User: The target is an archaeal DUF134 domain-containing protein.

Target sequence: MRRRRRGRRGRLPIQPKIREEPETKKLVPEPIQDETVILLEAAEFEAMRLVDFEGMYQEEAGGQMGVSRGTIWRLLQSGRIKVIKSILEGRPLLLKSDE

Starting binder: MDDLSKEIDEINKQLAKLSRRIIELFLEMQKQGKISSEDREILRKEYKDFLEKLEEYDKLMEELMAEEERERAKKKKKKKNQ

Modelled complex:
Amino acid sequence: MRRRRRGRRGRLPIQPKIREEPETKKLVPEPIQDETVILLEAAEFEAMRLVDFEGMYQEEAGGQMGVSRGTIWRLLQSGRIKVIKSILEGRPLLLKSDE
Amino acid sequence: MDDLSKEIDEINKQLAKLSRRIIELFLEMQKQGKISSEDREILRKEYKDFLEKLEEYDKLMEELMAEEERERAKKKKKKKNQ
Repeated sequence: MRRRRRGRRGRLPIQPKIREEPETKKLVPEPIQDETVILLEAAEFEAMRLVDFEGMYQEEAGGQMGVSRGTIWRLLQSGRIKVIKSILEGRPLLLKSDE
Repeated sequence: MDDLSKEIDEINKQLAKLSRRIIELFLEMQKQGKISSEDREILRKEYKDFLEKLEEYDKLMEELMAEEERERAKKKKKKKNQ
């Protein structure tokens, strides 16, 4: 196997494809219990949109985003926890741009 | 035929249902204008169930990755069936 990955310094060599960007960038619980923002990455949101909202199978979602199965797994875990933490801890959820 | 893959797909559906239920409960409680200590306990219990399901998902994914690694190792051994 002679395949070499570009971006060997730990960066993703290929950015996830994000097909849809929401207009709402911030969700604020009422009341706010803790002003410390929870930062939701654009890729985390997109993975959840495809799998949890659209009902897409995990492998198919990885294909649409151009990422591996392991990457989808980590995005779903992280994003799911962040959304629920915002509700339970009363913390604002900010959707980060992919810029 | 792949029982592990089927379990993973099923757990993702359950996680989506649990997320939706937590969000719906929170919105309903907020609509009432107050969130009682009983309401917070319900949300905390639902969150515990959600976290337990996430751990099951992690374990299944770890198993899947381990099986794929074992299959790659077996193919690397190069068994000739001639």

All structures and binding effects here are computed and would need experimental confirmation.

Would a mutant with L15Q, A16P and M61H be expected to bind better than the starting binder?

Expert: Probably not; it falls short. The pose shifts, and binder Gln15 gains hydrogen bonds to target Gln58, Arg80 and the Trp73 backbone. However, Pro16 loses alanine's contact with target Asp52, and His61 loses methionine's with target Arg69. Proline may also disturb the first helix.

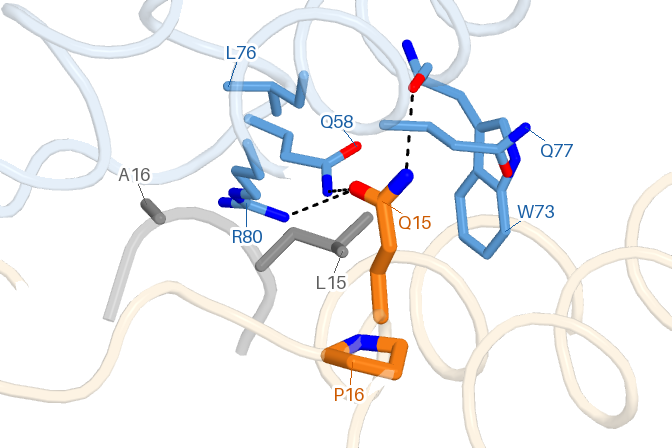
L15Q and A16P near target Gln58, Trp73 and Arg80, with the old binder overlaid on the new pose (old side chains gray, new orange, target blue). In every panel, a dashed line is a polar contact in that particular model; a bond that most other predictions lack is treated as absent in the text.

User: Do F50L and L54Y weaken or strengthen the predicted grip?

Expert: They weaken it. In the parent sequence's second helix, Phe50 lies against target Arg80 and Ile84, and Leu54 against target Gln77 and Ile81. Resizing both may spoil that fit, but the mutant has no reliable pose to show it.

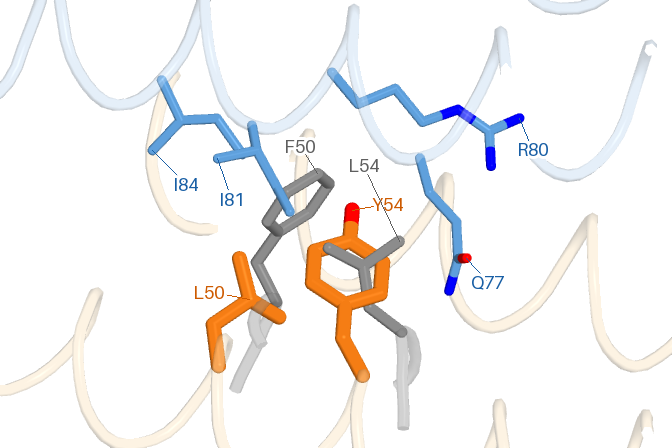
F50L and L54Y near target Gln77, Arg80, Ile81 and Ile84.

User: Do L54F and D58K leave modelled binding intact?

Expert: No, they impair it severely. Binder Asp58 hydrogen-bonds to target Trp73 and Gln77, and lysine's side chain cannot accept such bonds. That may matter, though the mutant's placement is uncertain and Phe54 adds bulk too.

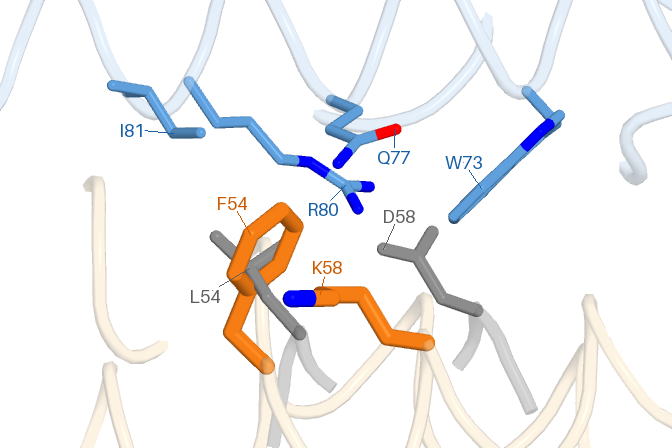
L54F and D58K near target Trp73, Gln77 and Ile81.

User: Would F26Y, Y57L and M65L make predicted binding weaker or stronger?

Expert: Much weaker, most likely. In the parent sequence, Phe26 touches target Ile87, Tyr57 hydrogen-bonds to target Gln58, and Tyr57 and Met65 both meet target Trp73. Without a dependable pose, the contacts cannot single out a cause.

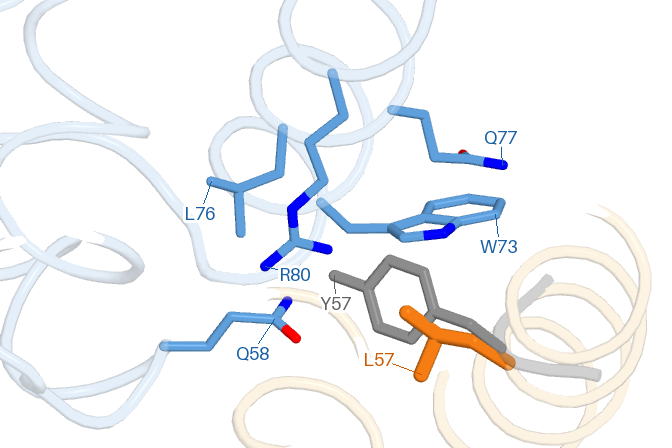
Y57L near target Gln58, Trp73 and Gln77.

User: Is the L15I and E68F mutant predicted to bind worse than the parent sequence?

Expert: Yes, far worse, and its pose is unresolved. Binder Leu15 rests against target Arg80, while Glu68 forms a salt bridge with target Arg69. Phenylalanine cannot keep that charge pair, which plausibly contributes.

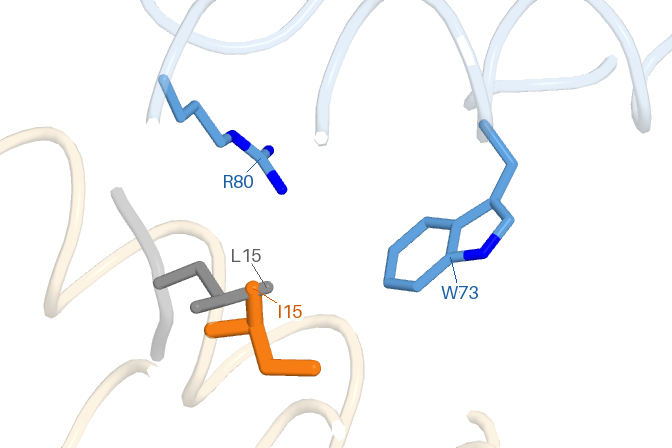
L15I near target Trp73 and Arg80.

User: If built, would a mutant with Q30A and D58N beat the parent sequence?

Expert: Probably not; it is predicted to fall far short. Binder Gln30 only grazes target Glu30, and asparagine could in principle keep Asp58's hydrogen bonds. No trustworthy pose emerges, leaving the loss unexplained.

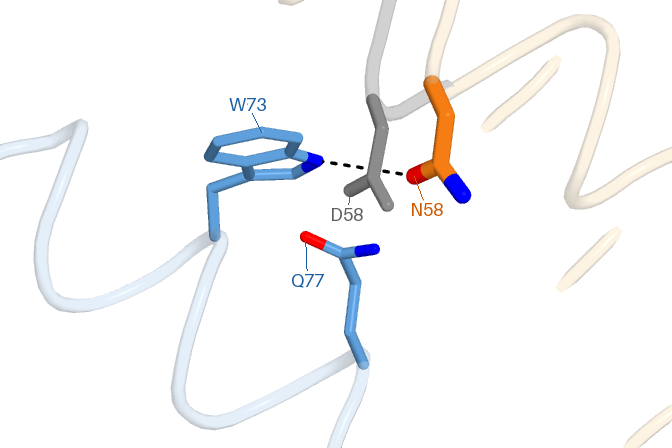
D58N near target Trp73 and Gln77.

User: Do N12D and Y47V loosen or tighten the computed hold?

Expert: They loosen it. Binder Asn12 hydrogen-bonds to target Gln58 and Arg80, and Tyr47 covers target Ile84 and Leu88. Aspartate removes a hydrogen-bond donor and valine has less reach. Either could matter, as the new arrangement is uncertain.

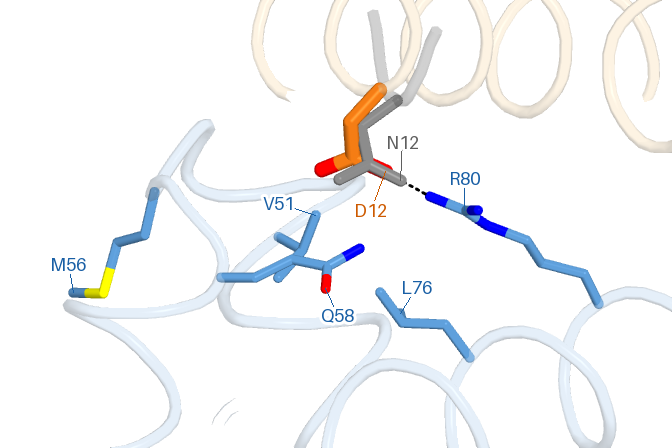
N12D near target Val51, Gln58 and Arg80.

User: Is binding expected to survive Y57V and M61K intact?

Expert: No, it suffers badly, with no reliable pose. Binder Tyr57 and Met61 both lie against target Trp73. A short valine and a charged lysine may cover that ring poorly, and Lys61 could repel target Arg69.

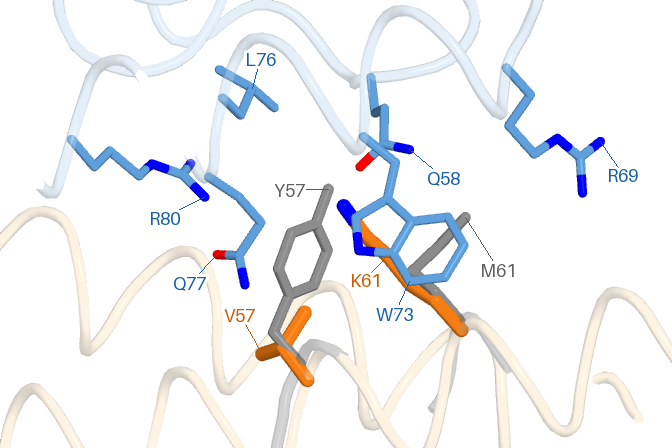
Y57V and M61K overlaid on the parent sequence's pose, near target Gln58, Arg69 and Trp73.

User: Would the A16L and F26L mutant bind more weakly or more strongly?

Expert: Much more weakly, by prediction. Binder Ala16 sits against target Asp52, where leucine might crowd, and Leu26 removes the ring that meets target Ile87. Both explanations are tentative because the mutant cannot be placed reliably.

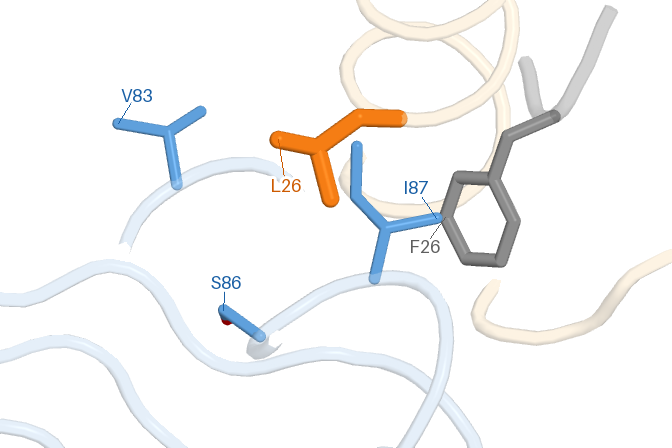
F26L overlaid on the parent sequence's pose, near target Val83, Ser86 and Ile87.

User: Is predicted binding worse with L64W and M65L?

Expert: No, it is about equal, so the parent sequence stays. Binder Trp64 touches target Arg69 as leucine does. Leu65 keeps methionine's contact with target Trp73 but loses Arg69, which gains a hydrogen bond from binder Ser5.

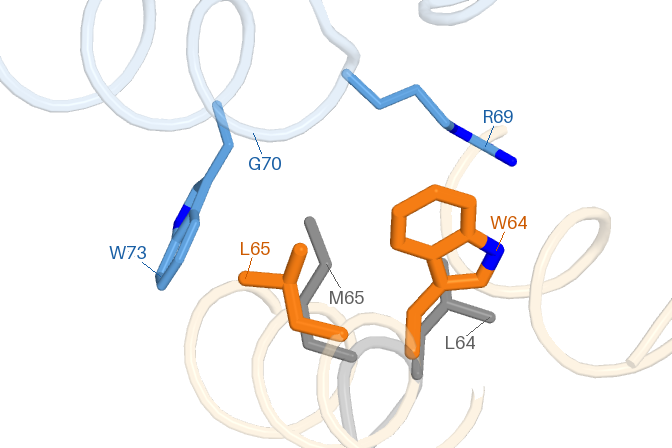
L64W and M65L near target Arg69, Gly70 and Trp73.

User: Would a mutant carrying A16S and L54Q be expected to outdo the parent sequence?

Expert: Most likely, yes, and both mutations carry forward. Binder Ser16 keeps alanine's contact with target Asp52 and adds a hydrogen bond, suggesting that a small hydroxyl suits this carboxylate. Gln54 meets target Gln77 and Ile81 as leucine does. Binder Ser5 and Ile23 gain contacts with target Arg69 and Val83, respectively, while Asn12 loses its bond to target Gln58. Neither mutation can be credited alone.

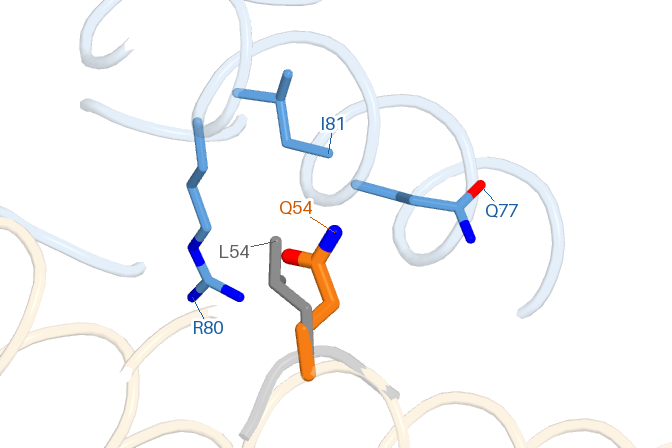
L54Q near target Gln77, Arg80 and Ile81.

User: Do K13E and D58E weaken or strengthen the modelled grip?

Expert: They weaken it greatly. Binder Glu13 loses lysine's contact with target Tyr57. Glu58 keeps the hydrogen bond to target Gln77 but loses the one to Trp73, perhaps because it is longer than aspartate. Binder Glu62 also leaves that ring, though Asn12 regains its bond to target Gln58.

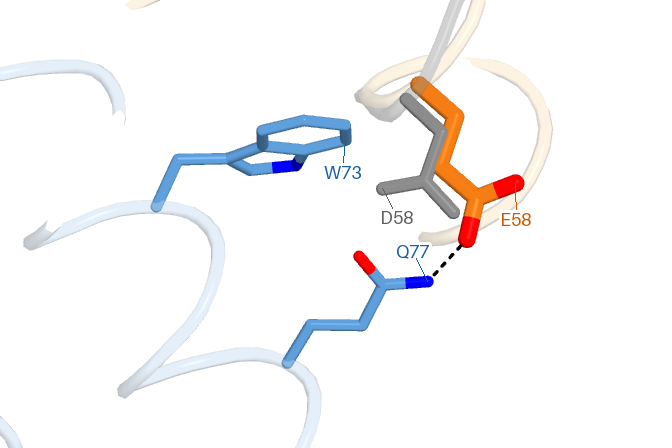
D58E near target Trp73 and Gln77.

User: Do Y47V and D58N preserve predicted binding?

Expert: No, they impair it. Binder Val47 still reaches target Ile84 and Leu88, though with a smaller side chain. Asn58 touches target Trp73 but, in this mutant, lacks aspartate's hydrogen bonds to Trp73 and Gln77. Either change could be responsible.

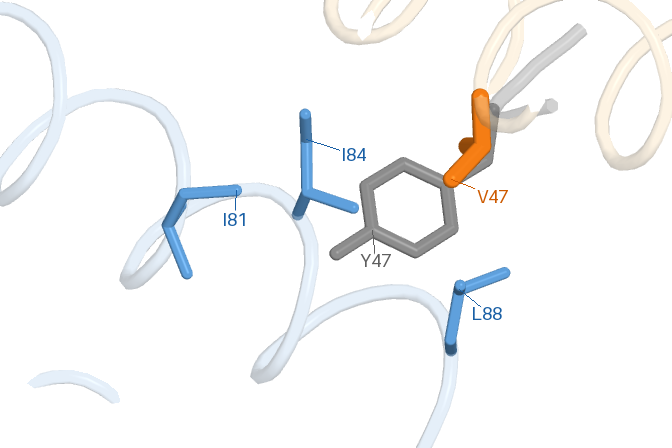
Y47V near target Ile81, Ile84 and Leu88.

User: Would computed binding be weaker or stronger with F26K and D58M?

Expert: Far weaker, most likely, with no dependable pose. Lysine puts a charge where binder Phe26 meets the target's nonpolar Pro29 and Ile87. Methionine lacks the oxygens that Asp58 offers target Trp73 and Gln77, so both sites may suffer.

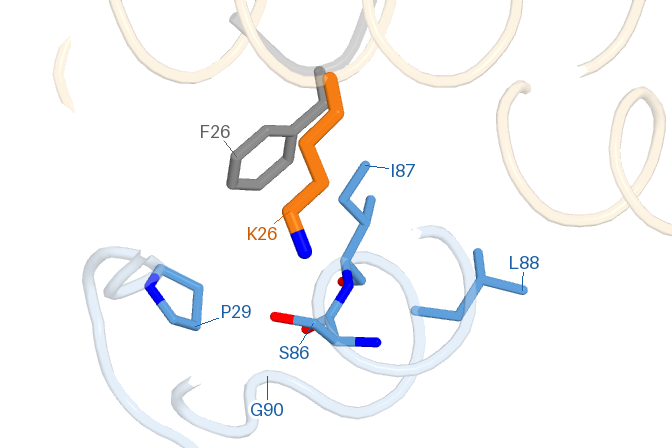
F26K overlaid on the parent sequence's pose, near target Pro29 and Ile87.

User: Is the F26Y and Q30R mutant a worse binder than the parent sequence?

Expert: No, it is predicted to be better, and it becomes the parent sequence. Binder Tyr26 keeps a ring against target Ile87 and adds a hydrogen bond to the backbone of target Glu30. Arg30 forms a salt bridge with that glutamate, which glutamine only touches. Together these seem to outweigh lost contacts with target Pro29 and between binder Gln54 and target Ile81.

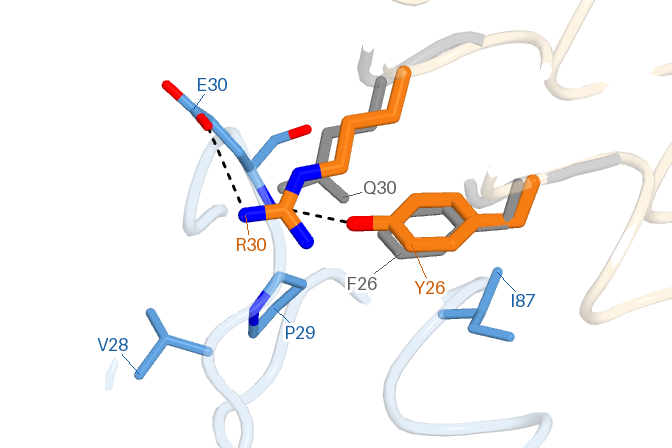
F26Y and Q30R near target Pro29, Glu30 and Ile87.

User: Would S19L, S36N and D58N together beat the parent sequence in predicted binding?

Expert: Most likely, yes, and all three are kept. Binder Ser19 only brushes the target, whereas Leu19 settles against target Asp52, Val83 and Ile84. Asn58 retains the hydrogen bonds to target Trp73 and Gln77 here, and loop position 36 still makes no lasting contact. Binder Tyr47 and Phe50 also gain contact with target Ile81, though Lys13 and Ser16 lose bonds to target Tyr57 and Arg80, respectively. Fuller nonpolar packing plausibly helps, but no mutant isolates it.

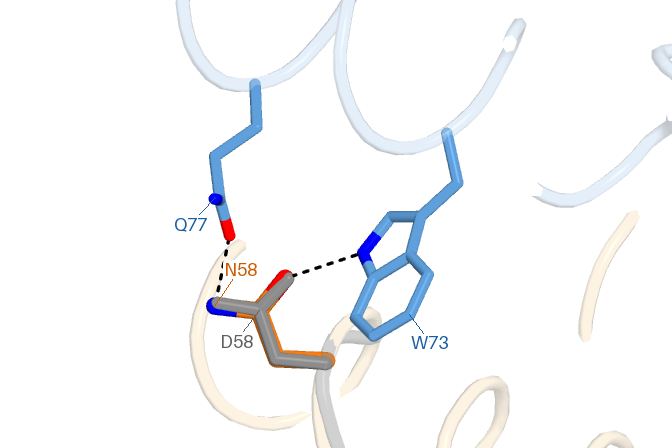
D58N near target Trp73 and Gln77.

User: Do R40Y and K76S loosen or tighten the expected grip?

Expert: Neither; it is essentially unchanged, and the parent sequence stays. Binder Tyr40 hydrogen-bonds to target Gln33, which arginine hardly reaches, while position 76 has no steady contact either way. An added hydrogen bond need not bring a gain.

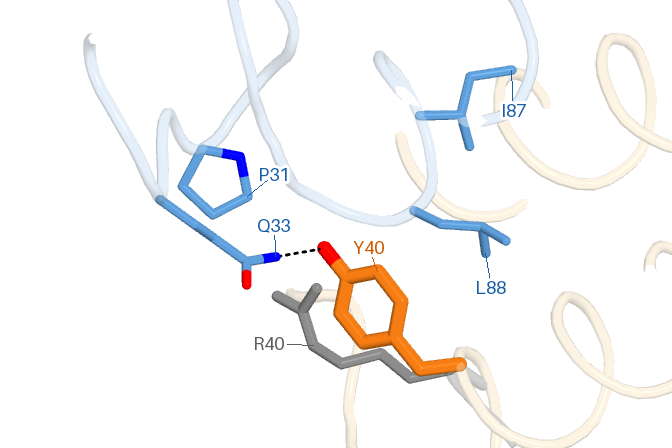
R40Y near target Gln33 and Leu88.

User: Which design is best overall?

Expert: The one carrying A16S, S19L, F26Y, Q30R, S36N, L54Q and D58N. It is predicted to bind far better than the starting binder, with a confidently modelled interface.

Final sequence: MDDLSKEIDEINKQLSKLLRRIIELYLEMRKQGKINSEDREILRKEYKDFLEKQEEYNKLMEELMAEEERERAKKKKKKKNQ

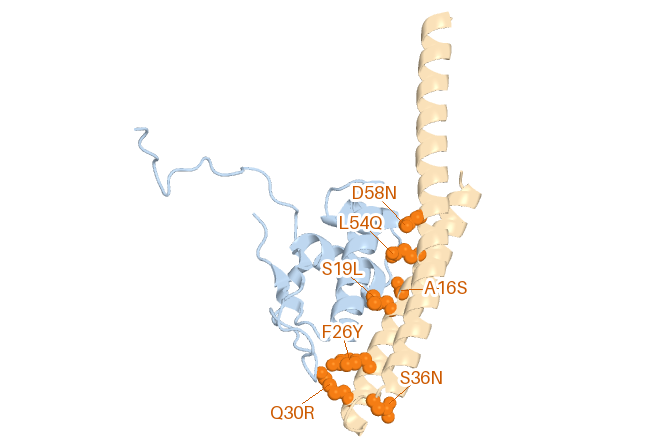
The final complex, with the target pale blue, the binder pale orange and the mutated side chains as orange spheres.

User: What does this target want from a binder?

Expert: The predictions favor broad nonpolar cover of target Ile81, Val83, Ile84, Ile87 and Leu88, supplied by binder Leu19, Ile22, Ile23 and aromatic rings at 26, 47 and 50. They also favor surrounding target Trp73 with binder Tyr57, Met61 and a short hydrogen-bond acceptor at 58, either aspartate or, depending on the accompanying mutations, asparagine.

Around these patches, they favor matched polar partners: binder Asn12 for target Gln58 and Arg80, Ser16 for target Asp52, and Tyr26 and Arg30 for target Glu30.

Mutants fare worse when they put proline or leucine at binder position 16, remove the rings at 26, 47, 50 or 57, lengthen residue 58, or reverse the charge of Lys13. Because every mutation comes with others, these preferences remain inferences from combinations.